User: Which surface of the target does this nanobody cover? The target is a toxin glutamine deamidase domain-containing protein from an unclassified Streptomyces, possibly just one domain of it.

Target: MAGRNPNSVSGADRPLTRAEVSAITGLPWRKVGGLNVIVNNPLQWGPGARGIVGAWPSKGVGHYFNVANIDGKVVFLDFQSGKANPAATRYRHYYLIRTN

Starting nanobody: QVQLVETGGGLVQAGGSLRLSCATSGFTISYFVNGWYRQAPGKERELVASITRRGRTNYADSVKGRFTISRDNAKNTISLEMNSLKPDDTAVYYCNIERGYNPDNDNWGQGTQVTVSS

The two are predicted to dock like this:
């Protein structure tokens, strides 16, 4: 998962659905109401917590990226080609998996 | 017109069982990923179980071994068998169809309440 962009049409890869990501990771998605949850949940989980975010605009290509709590600060980790910063970009749909 | 209708919810004592059913119309469910989500009061909607086009299932850790998702392609029906129910399973349960990569294209049922009393 970490080495792919499931919603990117790049080369041999096809976008993965949310269910495919959940099947590959073995972890359940939560459909969350917005960016505030994406930021606040890792803070509440505590330092060292990690997750996967799925974020989609109302139309077009979405992105999967990692979120982590590093020493009390929430950071977003690029999978490969993305420069997405959820705090700088407003998406219509957010989904969250806690990975640890 | 696409429609998803959940049935089978209700009140049950802890340790009991329920079987939820999602009747679908307007498309062939085997071409898409099918799932069950639930939402308890004050919480976000969470994936409980999913089944892929090829039939691979996935479950939230909190329900593994107790819940079973199944799909009947001939009847266009998705089911969730729930055993050993706990008060923490109390929620509205929603049937979901992923019709593409963007969640705007998802179909959702209206939900069925499951209440597990201790």
């Amino acid at each position: 998962m970490a080495g792919r962009n499931p919603n990117s049409v790049s080369g041999a890869d096809r976008p993965l659905t949310r269910a495919e990501v959940s099947a590959i990771t073995g972890l359940p998605w939560r459909k969350v109401g917005g960016l505030n949850v994406i930021v606040n949940n890792p803070l509440q989980w505590g330092p060292g917590a990690r997750g996967i975010v799925g974020a989609w605009p109302s139309k077009g290509v979405g992105h999967y990226f990692n979120v982590a709590n590093i020493d009390g600060k929430v950071v977003f980790l690029d999978f490969q080609s993305g420069k997405a910063n959820p705090a700088a970009t407003r998406y219509r749909h957010y989904y969250l998996i806690r990975t640890n | 017109q696409v429609q998803l209708v959940e049935t089978g919810g209700g009140l049950v004592q802890a340790g009991g069982s329920l079987r939820l059913s999602c009747a679908t119309s307007g498309f062939t469910i085997s071409y898409f990923v099918n799932g069950w989500y639930r939402q308890a009061p004050g919480k976000e909607r969470e994936l409980v179980a999913s089944i892929t086009r090829r039939g691979r299932t996935n479950y939230a850790d909190s329900v593994k071994g107790r819940f079973t998702i199944s799909r009947d392609n001939a009847k266009n029906t998705i089911s969730l068998e729930m055993n050993s129910l706990k008060p923490d399973d109390t929620a509205v349960y929603y049937c979901n169809i992923e019709r593409g990569y963007n969640p705007d294209n998802d179909n959702w049922g209206q939900g069925t309440q499951v209440t597990v009393s201790s």

Expert: Numbering sequentially along each chain, the nanobody included, it covers the target's helix around R18, A19 and S22, the loop from G26 to V32, the stretch from W56 to G60, and the strand bearing R92, H93 and Y95. The nanobody's framework lies along that loop, while its CDR3 reaches between R18, W56 and H93. All structures and binding effects here are computed, and only experiments could confirm them.

User: Each round modifies the best design so far. Is predicted binding tighter or looser after R56G/P103N?

Expert: Far looser, with no reliable pose. The binder's R56, in CDR2, only grazes target A23, whereas P103, in CDR3, nestles against target R18, W56, H93 and Y95. Losing proline seems the likelier cause, though this pair cannot separate the two.

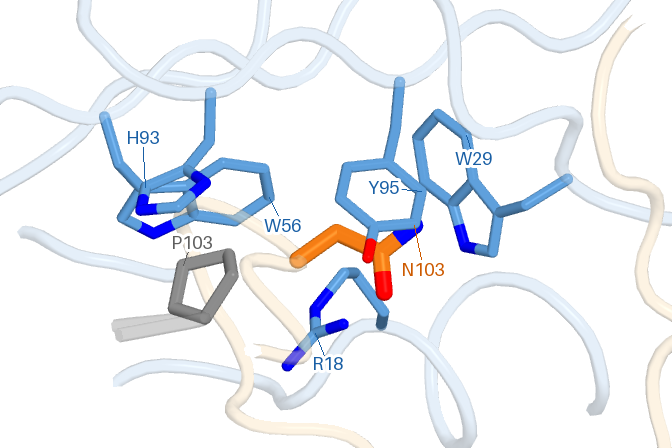
P103N overlaid on the earlier pose near target R18, W56, H93 and Y95, with the old side chain gray, the new one orange and target residues blue. Dashes in these pictures mark polar contacts in a single prediction; only those that persist from model to model count as bonds in the text.

User: Would N102T/P103D be a stronger or a weaker candidate for binding?

Expert: Much weaker, it seems, and its placement is uncertain. In CDR3, N102 rests on target W56 and hydrogen-bonds to the backbone of P57 and G60. Threonine may not reach those partners, and aspartate puts a charge where proline meets aromatic rings.

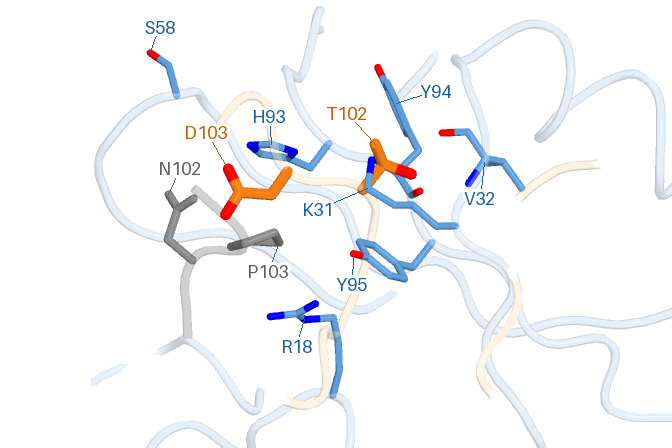
N102T/P103D overlaid on the earlier pose near target R18, S58, H93 and Y95.

User: Does S50N reduce the binder's predicted affinity?

Expert: Yes, sharply, leaving no dependable pose. S50, in CDR2, has no consistent target contact, so the contacts do not explain this. There may be little room for a larger side chain.

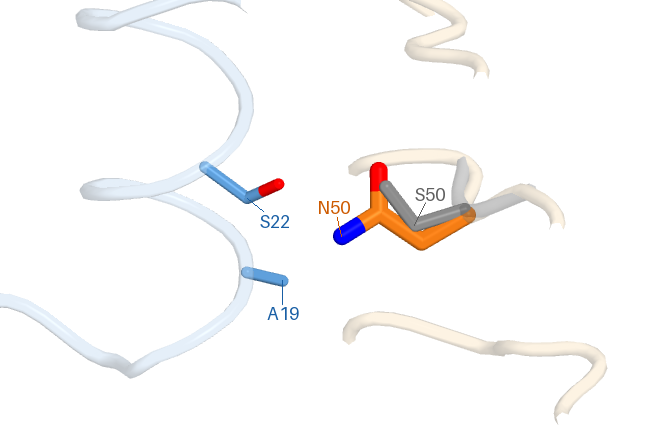
S50N overlaid on the earlier pose near target A19 and S22.

User: In the model, does N58T/D104S tighten or loosen the complex?

Expert: It loosens it greatly, and no clear arrangement emerges. The binder's N58, in CDR2, hydrogen-bonds to target S22. D104, in CDR3, touches target S58, hydrogen-bonds to H93 and forms a salt bridge with R92. Serine lacks that charge and reach, but either substitution could be responsible.

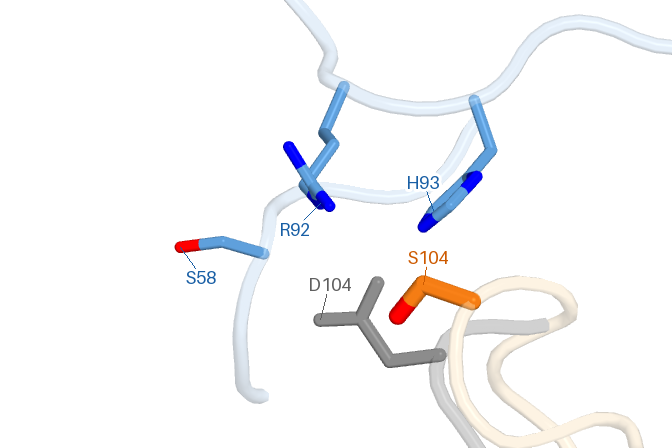
D104S overlaid on the earlier pose near target S58, R92 and H93.

User: Tighter or looser predicted binding after P103A?

Expert: Much looser, without a trustworthy pose. This isolates the proline. Alanine is also nonpolar, but presumably cannot match the ring's fit against target R18, W56, H93 and Y95, or its stiffening of CDR3.

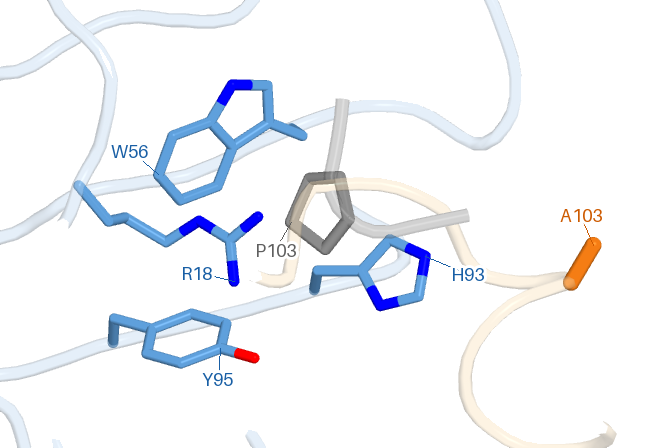
P103A overlaid on the earlier pose near target R18, W56, H93 and Y95.

User: Would E98Y/P103R make a stronger or a weaker candidate?

Expert: Far weaker, by prediction, with no settled position. E98, in CDR3, lies against target R18 and A19, hydrogen-bonds to their backbone and forms a salt bridge with R18. Tyrosine removes that charge, while arginine replaces the proline with a positive charge near R18. Both could hurt.

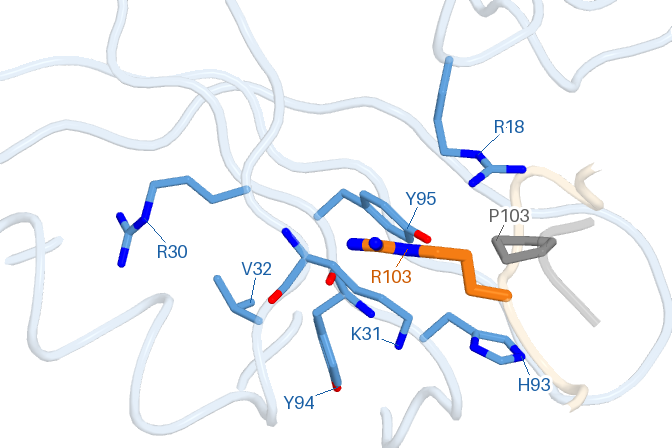
P103R overlaid on the earlier pose near target R18, H93 and Y95.

User: Does N34T/N102P reduce the expected affinity?

Expert: Yes, severely, and the pose becomes unreliable. The binder's N34, in CDR1, makes no lasting target contact. Proline at 102 cannot donate asparagine's hydrogen bonds to the backbone of target P57 and G60, a plausible cause that this pair does not isolate.

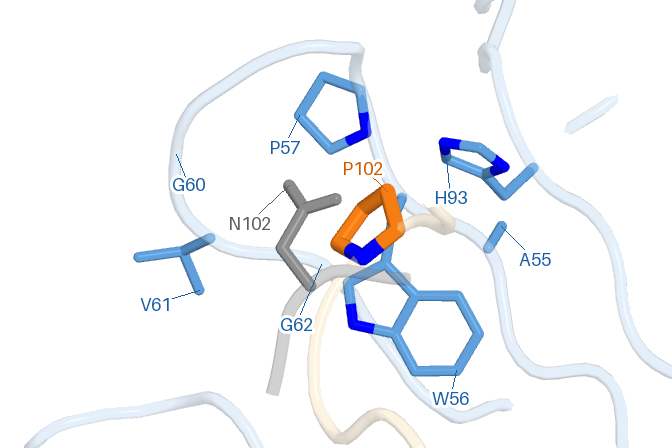
N102P overlaid on the earlier pose near target W56, P57 and G60.

User: Does D106N tighten or loosen the modelled complex?

Expert: It loosens it drastically, leaving no convincing pose. D106, in CDR3, forms a salt bridge with target R18. Asparagine has nearly the same shape but is neutral, which suggests that the charge matters.

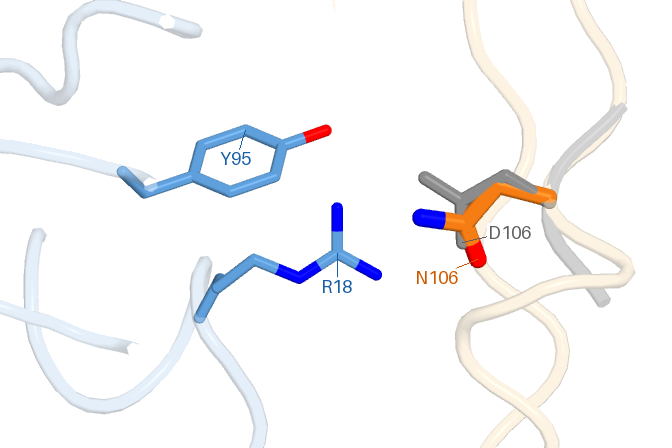
D106N overlaid on the earlier pose near target R18 and Y95.

User: Is binding predicted to be tighter or looser after E98D?

Expert: Far looser, with the placement in doubt. Aspartate keeps the charge but is one carbon shorter. Glutamate's length probably lets it pair with the side chain of target R18 while also reaching the backbone of R18 and A19.

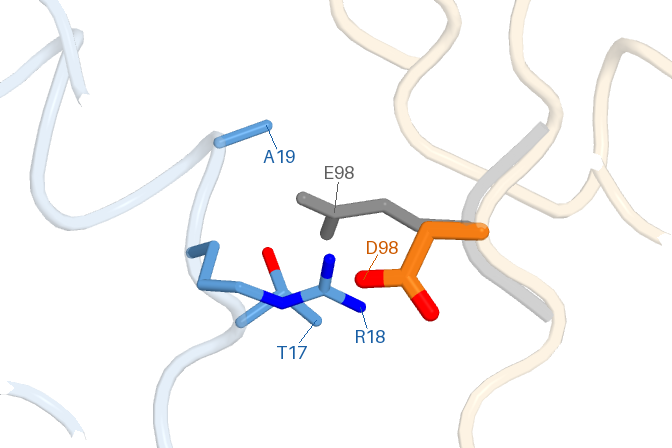
E98D overlaid on the earlier pose near target T17, R18 and A19.

User: Would Y101S be a stronger or a weaker candidate?

Expert: Stronger, the prediction suggests, and it becomes the best design so far. In CDR3, Y101 leans on target P15 and L16, and its backbone hydrogen-bonds to W56. Serine keeps the P15 contact and that bond but loses L16, and the binder's E98 stops packing against target A19. Lost contacts do not explain a gain; perhaps the smaller residue lets the loop settle more easily.

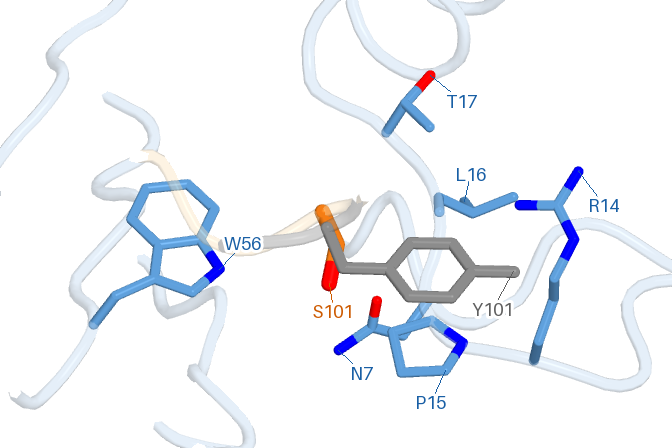
Y101S near target P15, L16 and W56.

User: With S101 in place, does S101W/D104Q reduce predicted affinity?

Expert: Yes, heavily, and no firm pose remains. Tryptophan may crowd the spot beside target P15. D104 at this stage hydrogen-bonds to target S58, H93 and the K59 backbone and pairs with R92, and glutamine removes its charge. The blame cannot be divided.

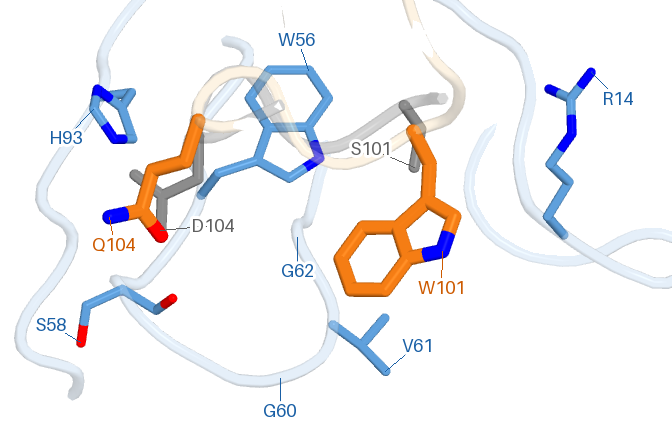
S101W/D104Q near target W56, S58 and H93.

User: In the model, does S50L/D106L tighten or loosen the complex?

Expert: It loosens it greatly, with no credible pose. The binder's S50 now just brushes target A19, and leucine may be too large there. Leucine at 106 cannot form the salt bridge with target R18. Both positions have already proved sensitive on their own.

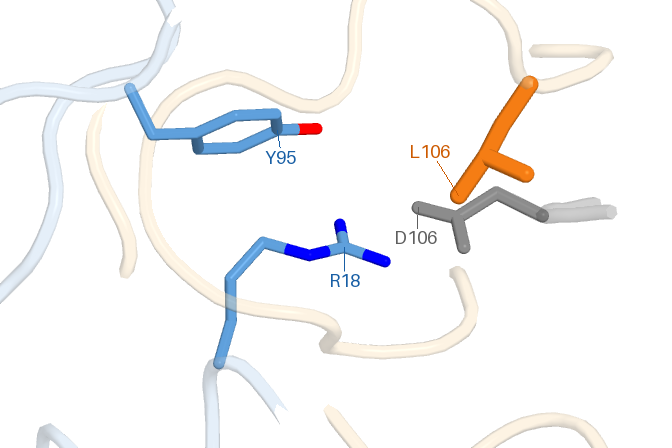
D106L overlaid on the earlier pose near target R18 and Y95.

User: Tighter or looser predicted binding after E98Y alone?

Expert: Much looser, and the pose is uncertain even with P103 intact. A bulky, neutral ring is probably a poor substitute for a carboxylate that engages both the charge of target R18 and the backbone at the start of its helix.

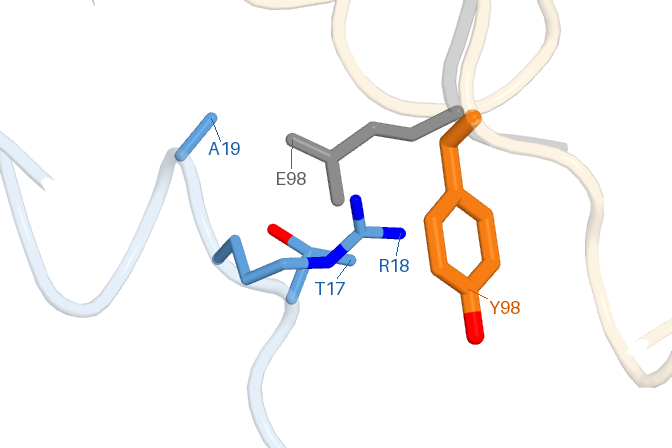
E98Y overlaid on the earlier pose near target T17, R18 and A19.

User: Would D106E be a stronger or a weaker candidate?

Expert: Far weaker, it appears, with no well-defined pose. The charge survives, but the extra carbon may misplace it relative to target R18. Together with D106N, this suggests that the salt bridge needs both charge and precise length.

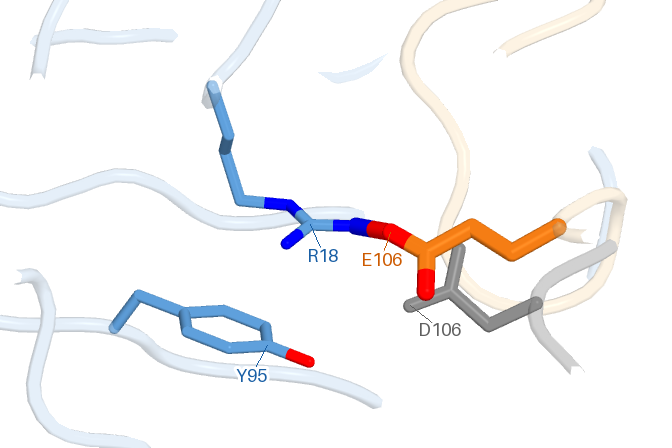
D106E near target R18 and Y95.

User: Does N58F/N105D reduce the predicted affinity?

Expert: No, it raises it, and both substitutions join S101 in the best design so far. Before the change, the binder's N58 hydrogen-bonds to target S22 and touches S22 and A23. Phenylalanine gives up that bond and A23, spreading over S22, G26, L27 and P28, a largely nonpolar patch suited to a flat ring. Position 105, in CDR3, has no persistent target contact either way. F58 is the likelier contributor, but D105 could act indirectly.

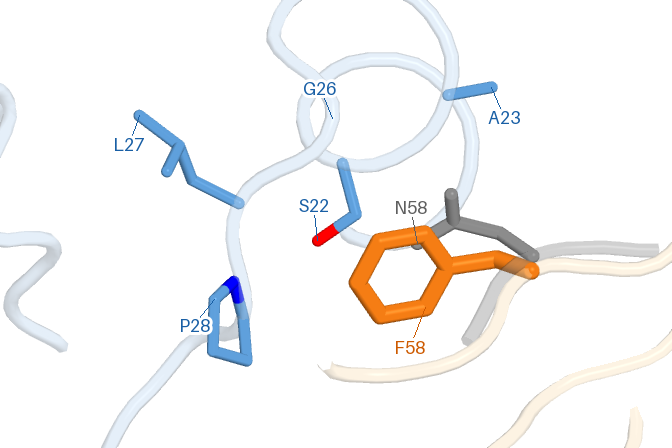
N58F near target S22, A23, G26, L27 and P28.

User: Does R54G/D104E tighten or loosen the modelled complex?

Expert: Neither; it is about unchanged, so neither substitution is kept. Position 54, in CDR2, has no regular target contact before or after. In the best design so far, D104 hydrogen-bonds to target S58, H93 and the K59 backbone, but no longer pairs with R92. Glutamate still bonds to H93, lies against S58 and regains the R92 salt bridge, while losing the S58 and K59 bonds. The exchange seems roughly even.

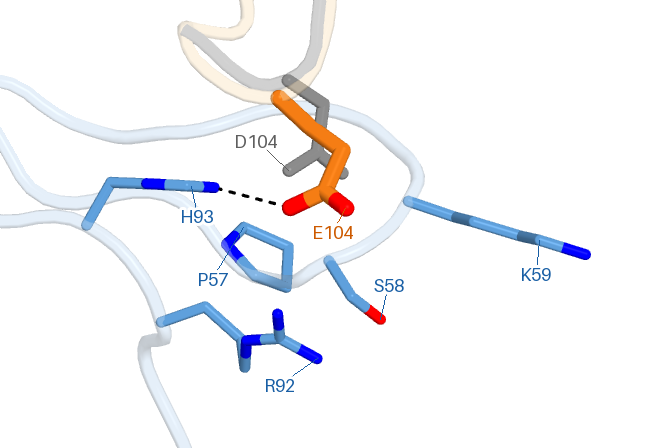
D104E near target S58, K59, R92 and H93.

User: Tighter or looser predicted binding after N34T/D104E?

Expert: Neither, really, and the best design so far stands. Position 34 still makes no stable target contact. E104 again touches target S58 and bonds to H93, this time without the R92 salt bridge, while the binder's R56 gains a hydrogen bond to the backbone of target A23. The H93 contact thus looks more consistent than the R92 pairing. N34T appears tolerable here, which points toward N102P in the earlier loss.

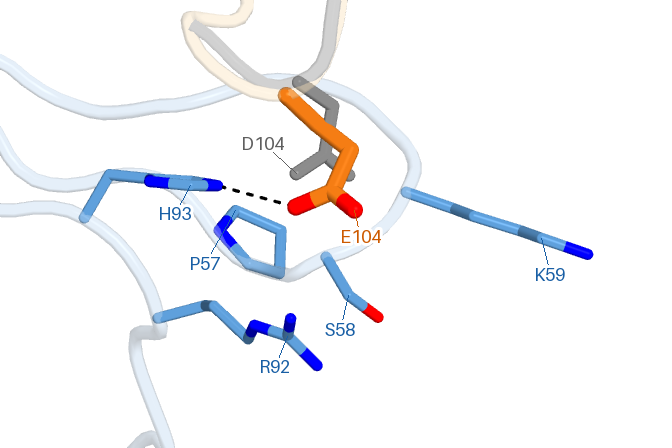
D104E near target P57, S58, K59, R92 and H93.

User: Would F58V be a stronger or a weaker candidate?

Expert: Weaker, by prediction, so F58 stays. Valine touches target S22 and A23 but no longer reaches G26, L27 or P28. The binder's W108 also loses contact with target K31, and a new bond from binder R56 to the A23 backbone does not compensate. Being nonpolar is apparently not enough without the ring's reach.

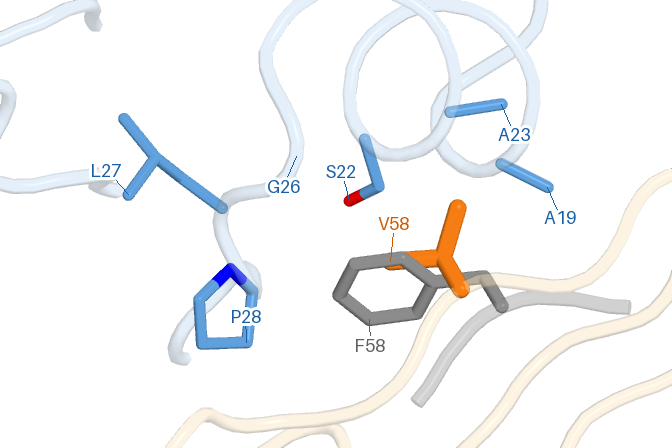
F58V near target S22, A23, G26, L27 and P28.

User: Which design comes out best overall, and what does this target want from a binder?

Expert: The best carries Y101S/N58F/N105D. It is predicted to bind far better than the starting nanobody, with a confidently modelled interface.

Final nanobody: QVQLVETGGGLVQAGGSLRLSCATSGFTISYFVNGWYRQAPGKERELVASITRRGRTFYADSVKGRFTISRDNAKNTISLEMNSLKPDDTAVYYCNIERGSNPDDDNWGQGTQVTVSS

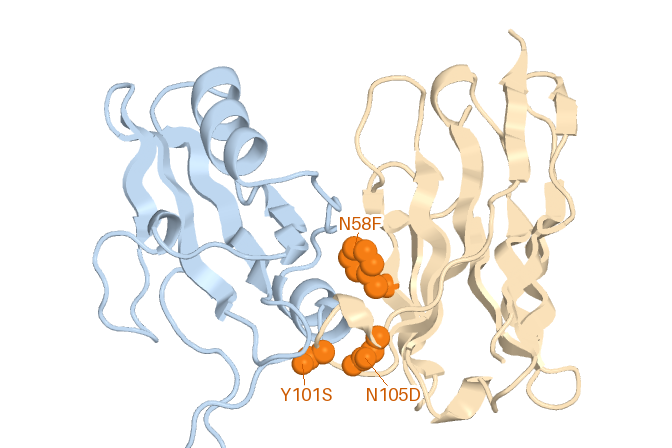
The whole final complex, with the target pale blue, the binder pale orange and the side chains that differ from the start as orange spheres.

The predictions favor a precisely fitted CDR3. Target R18 is best met by glutamate at binder position 98 and aspartate at 106, and proline at 103 fits among target R18, W56, H93 and Y95. Asparagine at 102 and either acid at 104 are worth keeping for the target's W56 to G60 stretch and H93, although that evidence comes only from paired substitutions.

They also favor a small serine at binder position 101, and phenylalanine at 58 to cover target G26, L27 and P28. The binder's framework residues R45 and L47 make backbone hydrogen bonds to target K31 and W29 in both the starting and final models, though no round tests them.

The changes to avoid, by these predictions, are neutralizing or resizing the binder's acids at 98 and 106, replacing P103, enlarging S50, and shrinking F58 to valine.